Tuning a nanobody against a Chloroflexota nucleotidyltransferase

The target is a nucleotidyltransferase from a Chloroflexota bacterium, or possibly one domain of it. The binding site is a patch of strands and loops that includes both ends of the chain's folded sequence and a stretch from its middle.

Target sequence: MTRLHTDHPLVQVETDLDGVPTLLRLNGVTHGEVGICNRWLVDDDWWREPVARHYYKLVTRDGLLCTVYLDEIRGTWHLERIFD

Starting nanobody: QVQLVESGGGLVQAGGSLRLSCAASGSTSGINATGWYRQAPGKQRELVAVIHSFGIERYADSVEGRSTISSDNAKNTVYLQLSSLKPEDTAVYYCNAGKILDFETGEFEDYWGQGTQVTVSS

Predicted complex (target, then binder):
């Protein structure tokens, strides 16, 4: 039994049909209408070194600024950081 | 508590096609992603394709454009369709399913099938 990334806790993210985040649930709070500030992919040779992550820097309507990523191998969303 | 059974492997001529199946049984609710891996003799195991529970798909460069991963949720089965097969596609193909056991703690478990042999002759 494995525990995923203790520094990057799981987070619930809903997406549109293209996989782009549209809604974030964090600490019991639903943050709709997210804006995408930036996105980037980390996936060099992911089929051998199994790290493939699609990062999104998000801003929510209520002012939360954070980075989340999709672990594209496990299909899990993680909170990387919250910005002041 | 998830069992995975692969099928559909076999001998095929170069340029041919195969459909691999991965049937899941047991406690299958909560599977986040199902993937296909392959390992040729003397080589490292590599991921071929993965499909998320939300339908997002990723493919290794070596099979992109020649493979399709898909799911039939009613049958708890994930398929890998391989086409334009090459001798270098010869390998044992393994199914993997990953499942979140506890969202708050991040506990996660992987399940593996026994593998199915694909042999591509020239």
């Amino acid at each position: 039994m494995t525990r995923l990334h203790t520094d990057h806790p799981l987070v619930q993210v809903e997406t549109d049909l293209d996989g782009v985040p549209t809604l974030l649930r964090l600490n019991g709070v639903t943050h709709g209408e997210v804006g995408i500030c930036n996105r980037w992919l980390v996936d060099d040779d992911w089929w051998r070194e199994p790290v493939a992550r699609h990062y999104y820097k998000l801003v929510t309507r209520d002012g939360l600024l954070c980075t989340v990523y999709l672990d594209e191998i496990r299909g899990t969303w993680h909170l990387e950081r919250i910005f002041d | 508590q998830v069992q995975l059974v692969e099928s559909g492997g076999g001998l095929v001529q170069a340029g041919g096609s195969l459909r691999l199946s991965c049937a899941a049984s047991g406690s299958t609710s909560g599977i986040n992603a199902t993937g296909w891996y392959r390992q040729a003799p003397g080589k490292q195991r590599e991921l071929v394709a993965v499909i998320h529970s939300f339908g997002i798909e990723r493919y290794a460069d070596s099979v992109e454009g020649r493979s399709t991963i898909s799911s039939d949720n009613a049958k708890n089965t994930v398929y890998l369709q391989l086409s334009s097969l090459k001798p270098e596609d010869t390998a044992v193909y393994y199914c993997n399913a990953g499942k979140i056991l506890d969202f708050e703690t991040g506990e996660f478990e992987d399940y593996w099938g026994q593998g199915t042999q694909v042999t591509v002759s020239s």

All structures and binding outcomes here are computed, not measured. Residues are numbered sequentially along each chain, without an antibody scheme. Each trial makes swaps in the baseline, the best binder so far.

At the start, the binder's CDR3 loop lies along target Met1 to Gln12, while CDR1 and CDR2 meet the target loop from Glu72 to Arg74 and its neighbours.

Problem: I need a binder at least as good as the baseline. Does swapping isoleucine 100 to methionine, glycine 106 to histidine, glutamate 107 to alanine and glutamate 109 to aspartate clear that bar?

Solution: No, it is predicted to fall short. These CDR3 swaps disturb Ile100's packing on target Leu10 and Thr76, and Glu107's on target Met1. The variant has no reliable pose, so no single swap can be blamed.

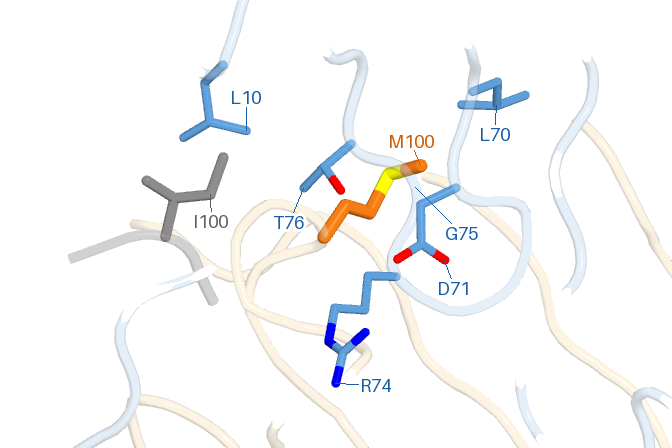
Isoleucine 100 to methionine, overlaid on the baseline pose near target Leu10 and Thr76, with the old side chain gray, the new one orange and target residues blue. In every panel, a dashed line is a polar contact in that particular model; only those that persist from model to model count as bonds in the text.

Problem: True or false: swapping phenylalanine 108 to glutamate leaves binding about equal?

Solution: False; predicted binding is worse. In CDR3, Phe108 packs against target Leu4 and Arg74 and pairs its backbone with target Thr2. Glutamate yields no dependable pose, suggesting that this baseline relies on the ring's packing.

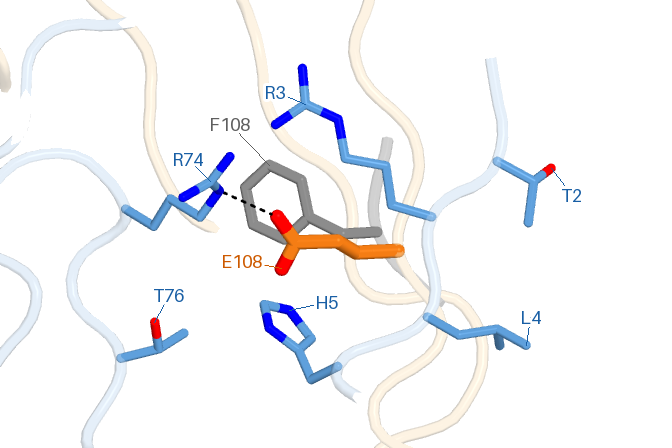
Phenylalanine 108 to glutamate, near target Thr2, Leu4 and Arg74.

Problem: Could swapping isoleucine 100 to leucine and glycine 106 to glutamate boost binding?

Solution: No, predicted binding stays level. Leu100 keeps target Leu10 but loses Thr76. Glu106 retains the backbone bond to target Leu4, rests against Pro9 and Leu10, and hydrogen-bonds to Leu10's backbone. Gain and loss may cancel, and the baseline stays.

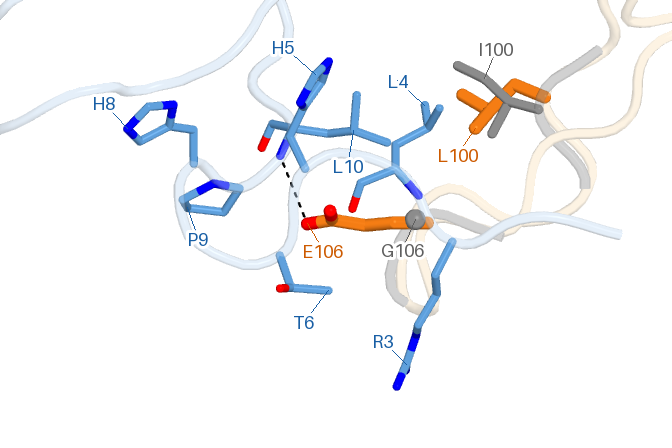
Glycine 106 to glutamate and isoleucine 100 to leucine, near target Leu4, Pro9 and Leu10.

Problem: Does swapping phenylalanine 54 to tyrosine at least match the baseline?

Solution: Yes, it is predicted to match, though it is not kept. Phe54, in CDR2, has no lasting contact, and tyrosine only grazes target Gly75, so its hydroxyl seems to have little to do in this pose.

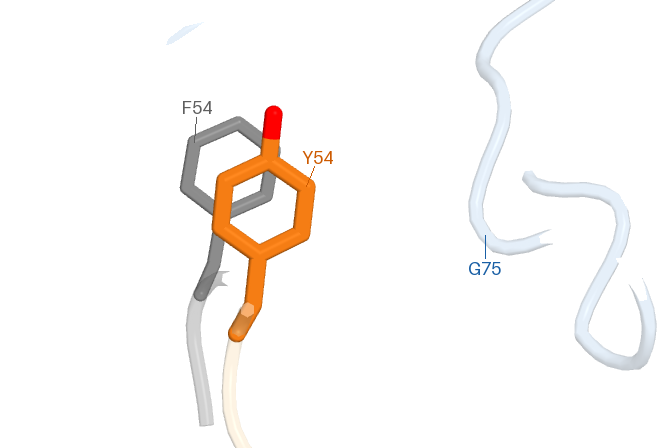
Phenylalanine 54 to tyrosine, near target Gly75.

Problem: True or false: swapping asparagine 32 to histidine, valine 50 to tryptophan, arginine 58 to leucine and glycine 106 to glutamate leaves binding about equal?

Solution: False; modelled binding is worse, and no clear pose emerges. Leucine cannot form Arg58's salt bridges from CDR2 to target Asp43 and Glu72. Bulkier residues may also crowd the target loop, where CDR1's Asn32 bonds to the backbone of Gly75.

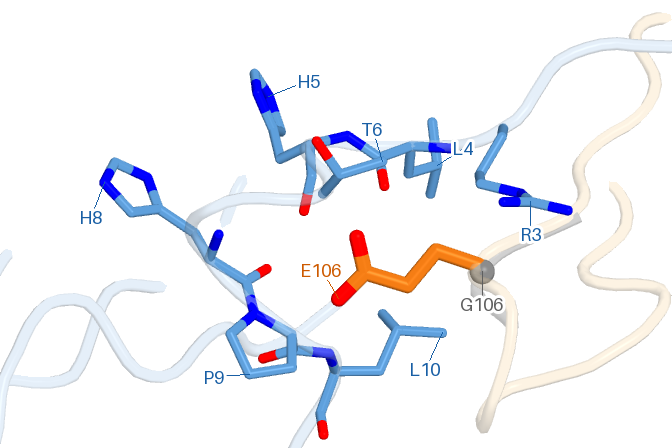
Glycine 106 to glutamate, overlaid on the baseline pose near target Leu4, Pro9 and Leu10.

Problem: Could swapping isoleucine 100 to phenylalanine, threonine 105 to serine, glycine 106 to tyrosine and phenylalanine 108 to glycine strengthen binding?

Solution: No, it is expected to weaken it. Glycine removes the ring lying against target Leu4 and Arg74, and may loosen CDR3's backbone pairing with the target's first strand. With the pose uncertain, that remains a guess.

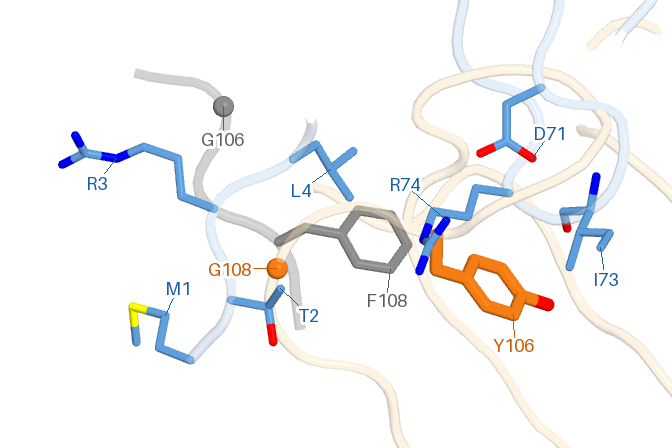
Phenylalanine 108 to glycine and glycine 106 to tyrosine, overlaid on the baseline pose near target Thr2, Leu4 and Arg74.

Problem: Does swapping asparagine 32 to glutamine and histidine 52 to phenylalanine hold up against the baseline?

Solution: No, it is predicted to fall short. His52, in CDR2, sits against target Leu70, Glu72 and Gly75 and hydrogen-bonds to Glu72's backbone. Phenylalanine's ring cannot make that bond, a plausible cause, though the swaps come together and give no trustworthy pose.

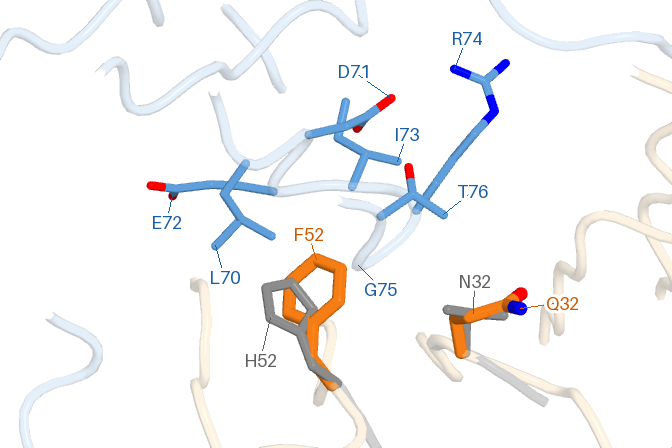
Histidine 52 to phenylalanine and asparagine 32 to glutamine, overlaid on the baseline pose near target Leu70, Glu72 and Gly75.

Problem: True or false: swapping valine 50 to leucine and arginine 58 to threonine leaves binding about equal?

Solution: False; computed binding is worse, with no settled pose. Val50, in CDR2, only brushes target Glu72 and Ile73. Threonine is uncharged and probably too short to replace Arg58's reach to target Asp43 and Glu72.

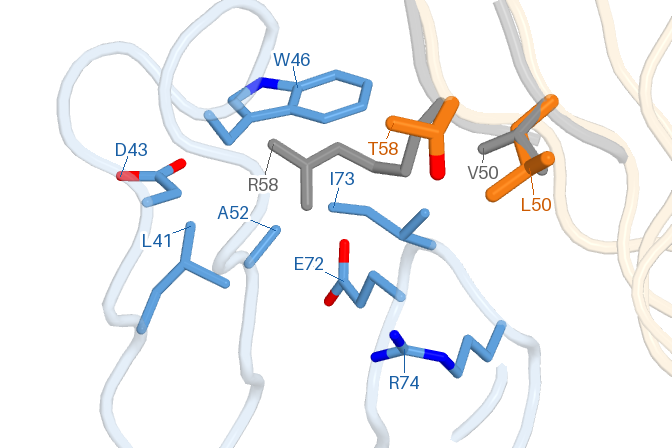
Arginine 58 to threonine and valine 50 to leucine, overlaid on the baseline pose near target Asp43, Glu72 and Ile73.

Problem: Could swapping aspartate 110 to glutamate boost binding?

Solution: No, predicted binding stays level. This CDR3 swap preserves the charge, and neither side chain holds a contact with the target. The baseline stays.

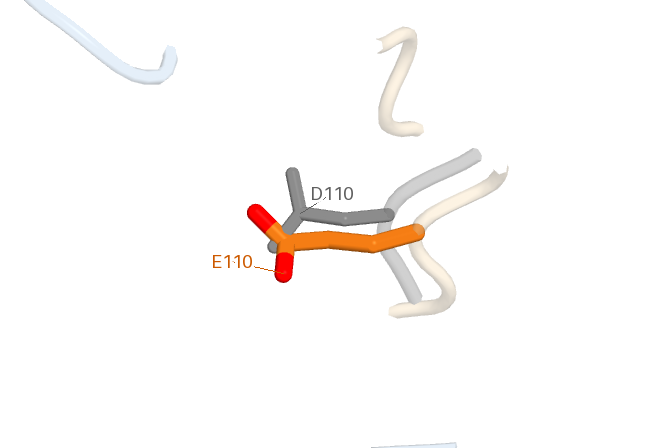
Aspartate 110 to glutamate, with no target residue close enough to draw.

Problem: Does swapping leucine 101 to valine, phenylalanine 103 to threonine, phenylalanine 108 to tyrosine and glutamate 109 to glutamine at least match the baseline?

Solution: No, it is predicted to bind worse. In CDR3, Leu101 covers target Met1, and Phe103 covers target Leu10, Val11 and Gln12. Smaller side chains may give up that packing, but there is no firm pose to confirm it.

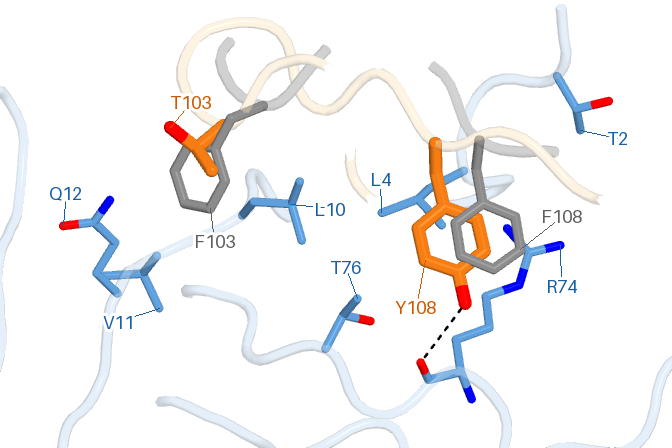
Phenylalanine 108 to tyrosine and phenylalanine 103 to threonine, near target Leu4, Leu10, Gln12 and Arg74.

Problem: True or false: swapping arginine 58 to tyrosine, leucine 101 to isoleucine, phenylalanine 103 to tyrosine and threonine 105 to arginine leaves binding about equal?

Solution: True, as predicted, so the baseline stays. Tyr58 trades salt bridges for packing on target Ala52 and Glu72, suggesting that a large ring can stand in for the charge. Ile101 keeps target Met1, and Tyr103 keeps target Leu10 and Gln12. Arg105 retains a backbone bond to target Arg3 but brings like charges together.

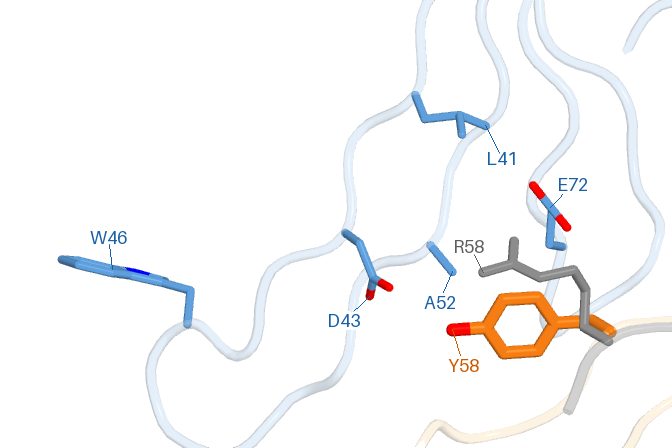
Arginine 58 to tyrosine, near target Asp43, Ala52 and Glu72.

Problem: Could swapping asparagine 32 to serine boost binding?

Solution: Yes, predicted binding improves, and this becomes the baseline. The hydrogen bond moves from the backbone of target Gly75 to that of Arg74, perhaps letting CDR1 sit more comfortably. CDR3 meanwhile loses contacts with target Met1 and Leu4, so the contacts do not fully explain the gain.

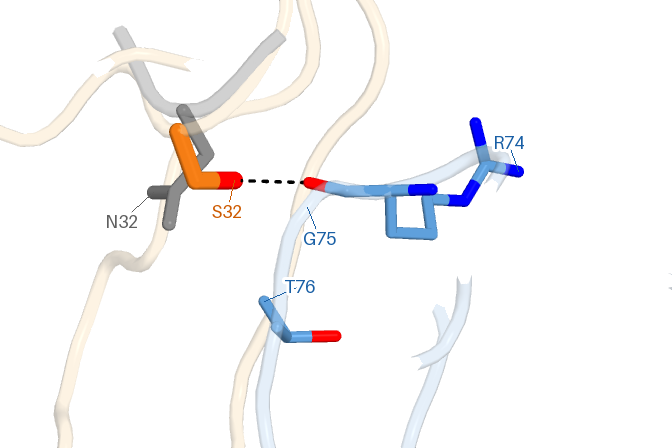
Asparagine 32 to serine, near target Arg74 and Gly75.

Problem: Does swapping serine 32 to glutamine, phenylalanine 54 to tryptophan, arginine 58 to tyrosine and phenylalanine 103 to isoleucine hold up against the baseline?

Solution: Yes, it is predicted to match, but is not kept. Gln32 exchanges the hydrogen bond for packing on target Gly75 and Thr76, and Tyr58 exchanges a salt bridge for packing across target Ala52, Glu72 and Ile73. Trp54 keeps target Leu70, and Ile103 keeps target Leu10 and Gln12. Packing apparently compensates for the lost polar bonds.

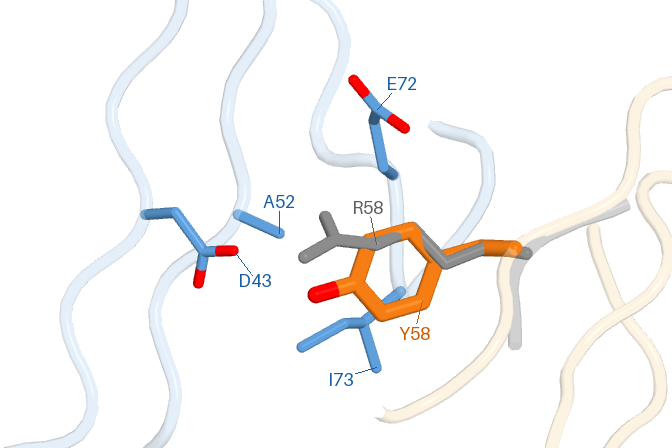
Arginine 58 to tyrosine, near target Ala52, Glu72 and Ile73.

Problem: True or false: swapping phenylalanine 103 to methionine and glycine 106 to arginine leaves binding about equal?

Solution: False; predicted binding is far worse, without a credible pose. Flexible methionine replaces the ring on target Leu10 to Gln12. Arginine puts a long positive side chain where glycine skims target His5 and Leu10. Either could be responsible.

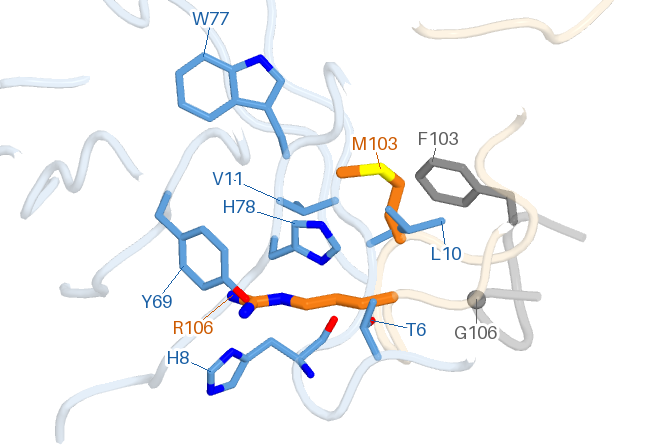
Phenylalanine 103 to methionine and glycine 106 to arginine, overlaid on the baseline pose near target Leu10 and Val11.

Problem: Could swapping histidine 52 to asparagine and phenylalanine 103 to tyrosine strengthen binding?

Solution: Yes, modelled binding improves, and both swaps carry forward. The smaller Asn52 keeps the bond to target Glu72's backbone but leaves Leu70, while Tyr103 holds only target Gln12. The pose shifts, bringing binder Ser32, Leu47 and Val50 against target Gly75, Pro50 and Ile73 respectively. That reseating may explain the gain.

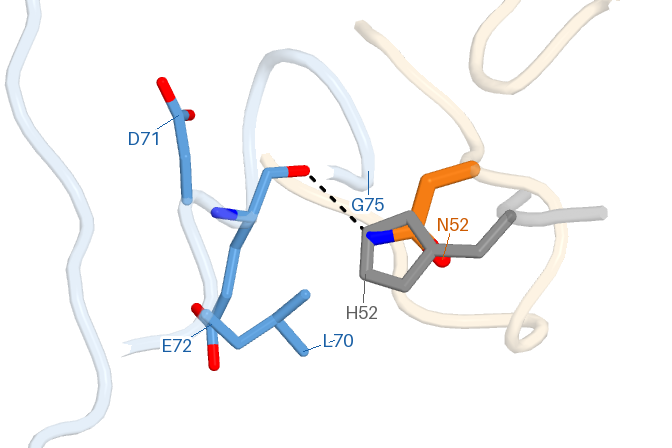
Histidine 52 to asparagine, near target Leu70, Glu72 and Gly75.

Problem: Does swapping threonine 28 to isoleucine, phenylalanine 54 to tyrosine, glycine 106 to asparagine and phenylalanine 108 to glutamate at least match the baseline?

Solution: Yes, it is predicted to surpass it, and all four swaps carry forward. Ile28, in CDR1, makes no lasting contact. Tyr54 adds a hydrogen bond to target Trp77. Asn106 pairs its backbone with target His5 and bonds to the backbone of Leu10. Glu108 pairs with target Arg3's backbone, hydrogen-bonds to His5 and forms a salt bridge with Arg74.

Glu108 alone lowered predicted binding earlier, and Tyr54 alone changed little. The shifted pose or the accompanying swaps may now give them partners, though no swap can claim the credit.

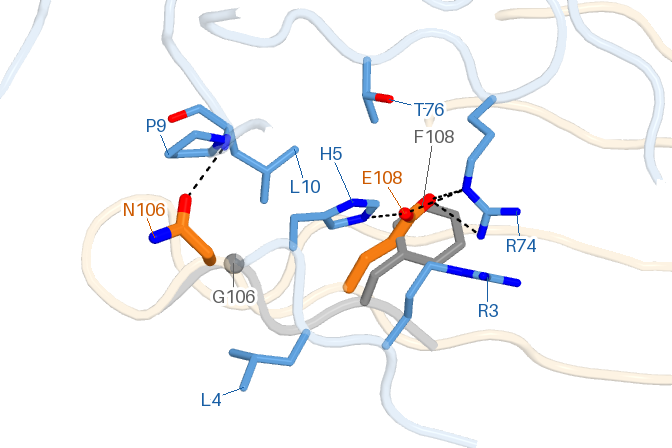
Phenylalanine 108 to glutamate and glycine 106 to asparagine, near target Arg3, His5, Leu10 and Arg74.

Problem: True or false: swapping serine 32 to aspartate, valine 50 to proline, tyrosine 54 to asparagine and aspartate 110 to arginine leaves binding about equal?

Solution: False; computed binding is far worse, with no reliable pose. Asp110 now forms salt bridges with target Arg3 and Arg74, so arginine there probably repels them. Asn54 also gives up the ring against target Leu70 and Trp77, and proline may distort the binder's strand.

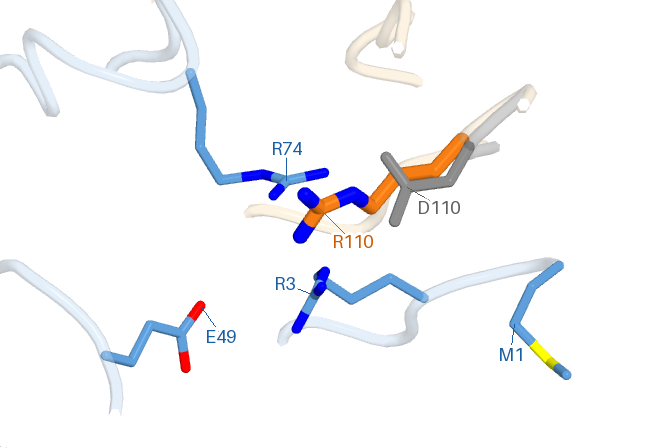
Aspartate 110 to arginine, overlaid on the baseline pose near target Arg3 and Arg74.

The best design therefore carries Ile28, Ser32, Asn52, Tyr54, Tyr103, Asn106 and Glu108. It is predicted to bind far better than the start, with moderate confidence in its modelled interface.

Final nanobody: QVQLVESGGGLVQAGGSLRLSCAASGSISGISATGWYRQAPGKQRELVAVINSYGIERYADSVEGRSTISSDNAKNTVYLQLSSLKPEDTAVYYCNAGKILDYETNEEEDYWGQGTQVTVSS

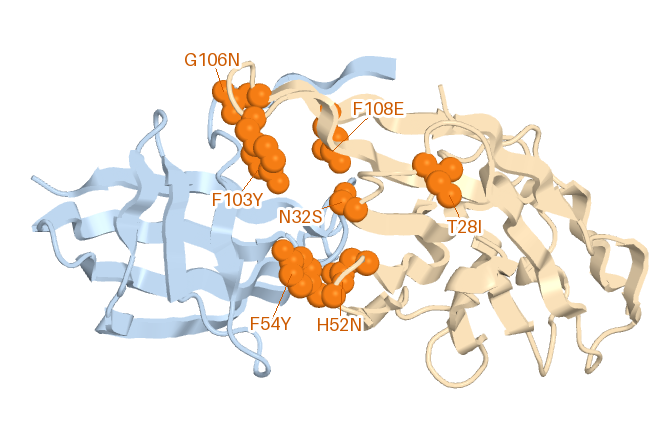
The final complex, with the target pale blue, the binder pale orange and the side chains that differ from the start as orange spheres.

The predictions favor small polar residues at binder positions 32 and 52, bonding to the backbone of target Arg74 and Glu72. They favor an aromatic at 54 against target Leu70 and Trp77, arginine or tyrosine at 58 beside target Glu72, and a ring or isoleucine at 103 against target Leu10 to Gln12.

In the final pose, they favor CDR3 backbone pairing along the target's first strand, with asparagine at 106 and acidic side chains at 108 and 110 facing the target's arginines. Most unfavorable swaps come in groups, so the warnings are tentative: avoid arginine at 106 or 110, leucine or threonine at 58, a side chain unable to hydrogen-bond at 52, and removing the ring at 108 unless its replacement has polar partners.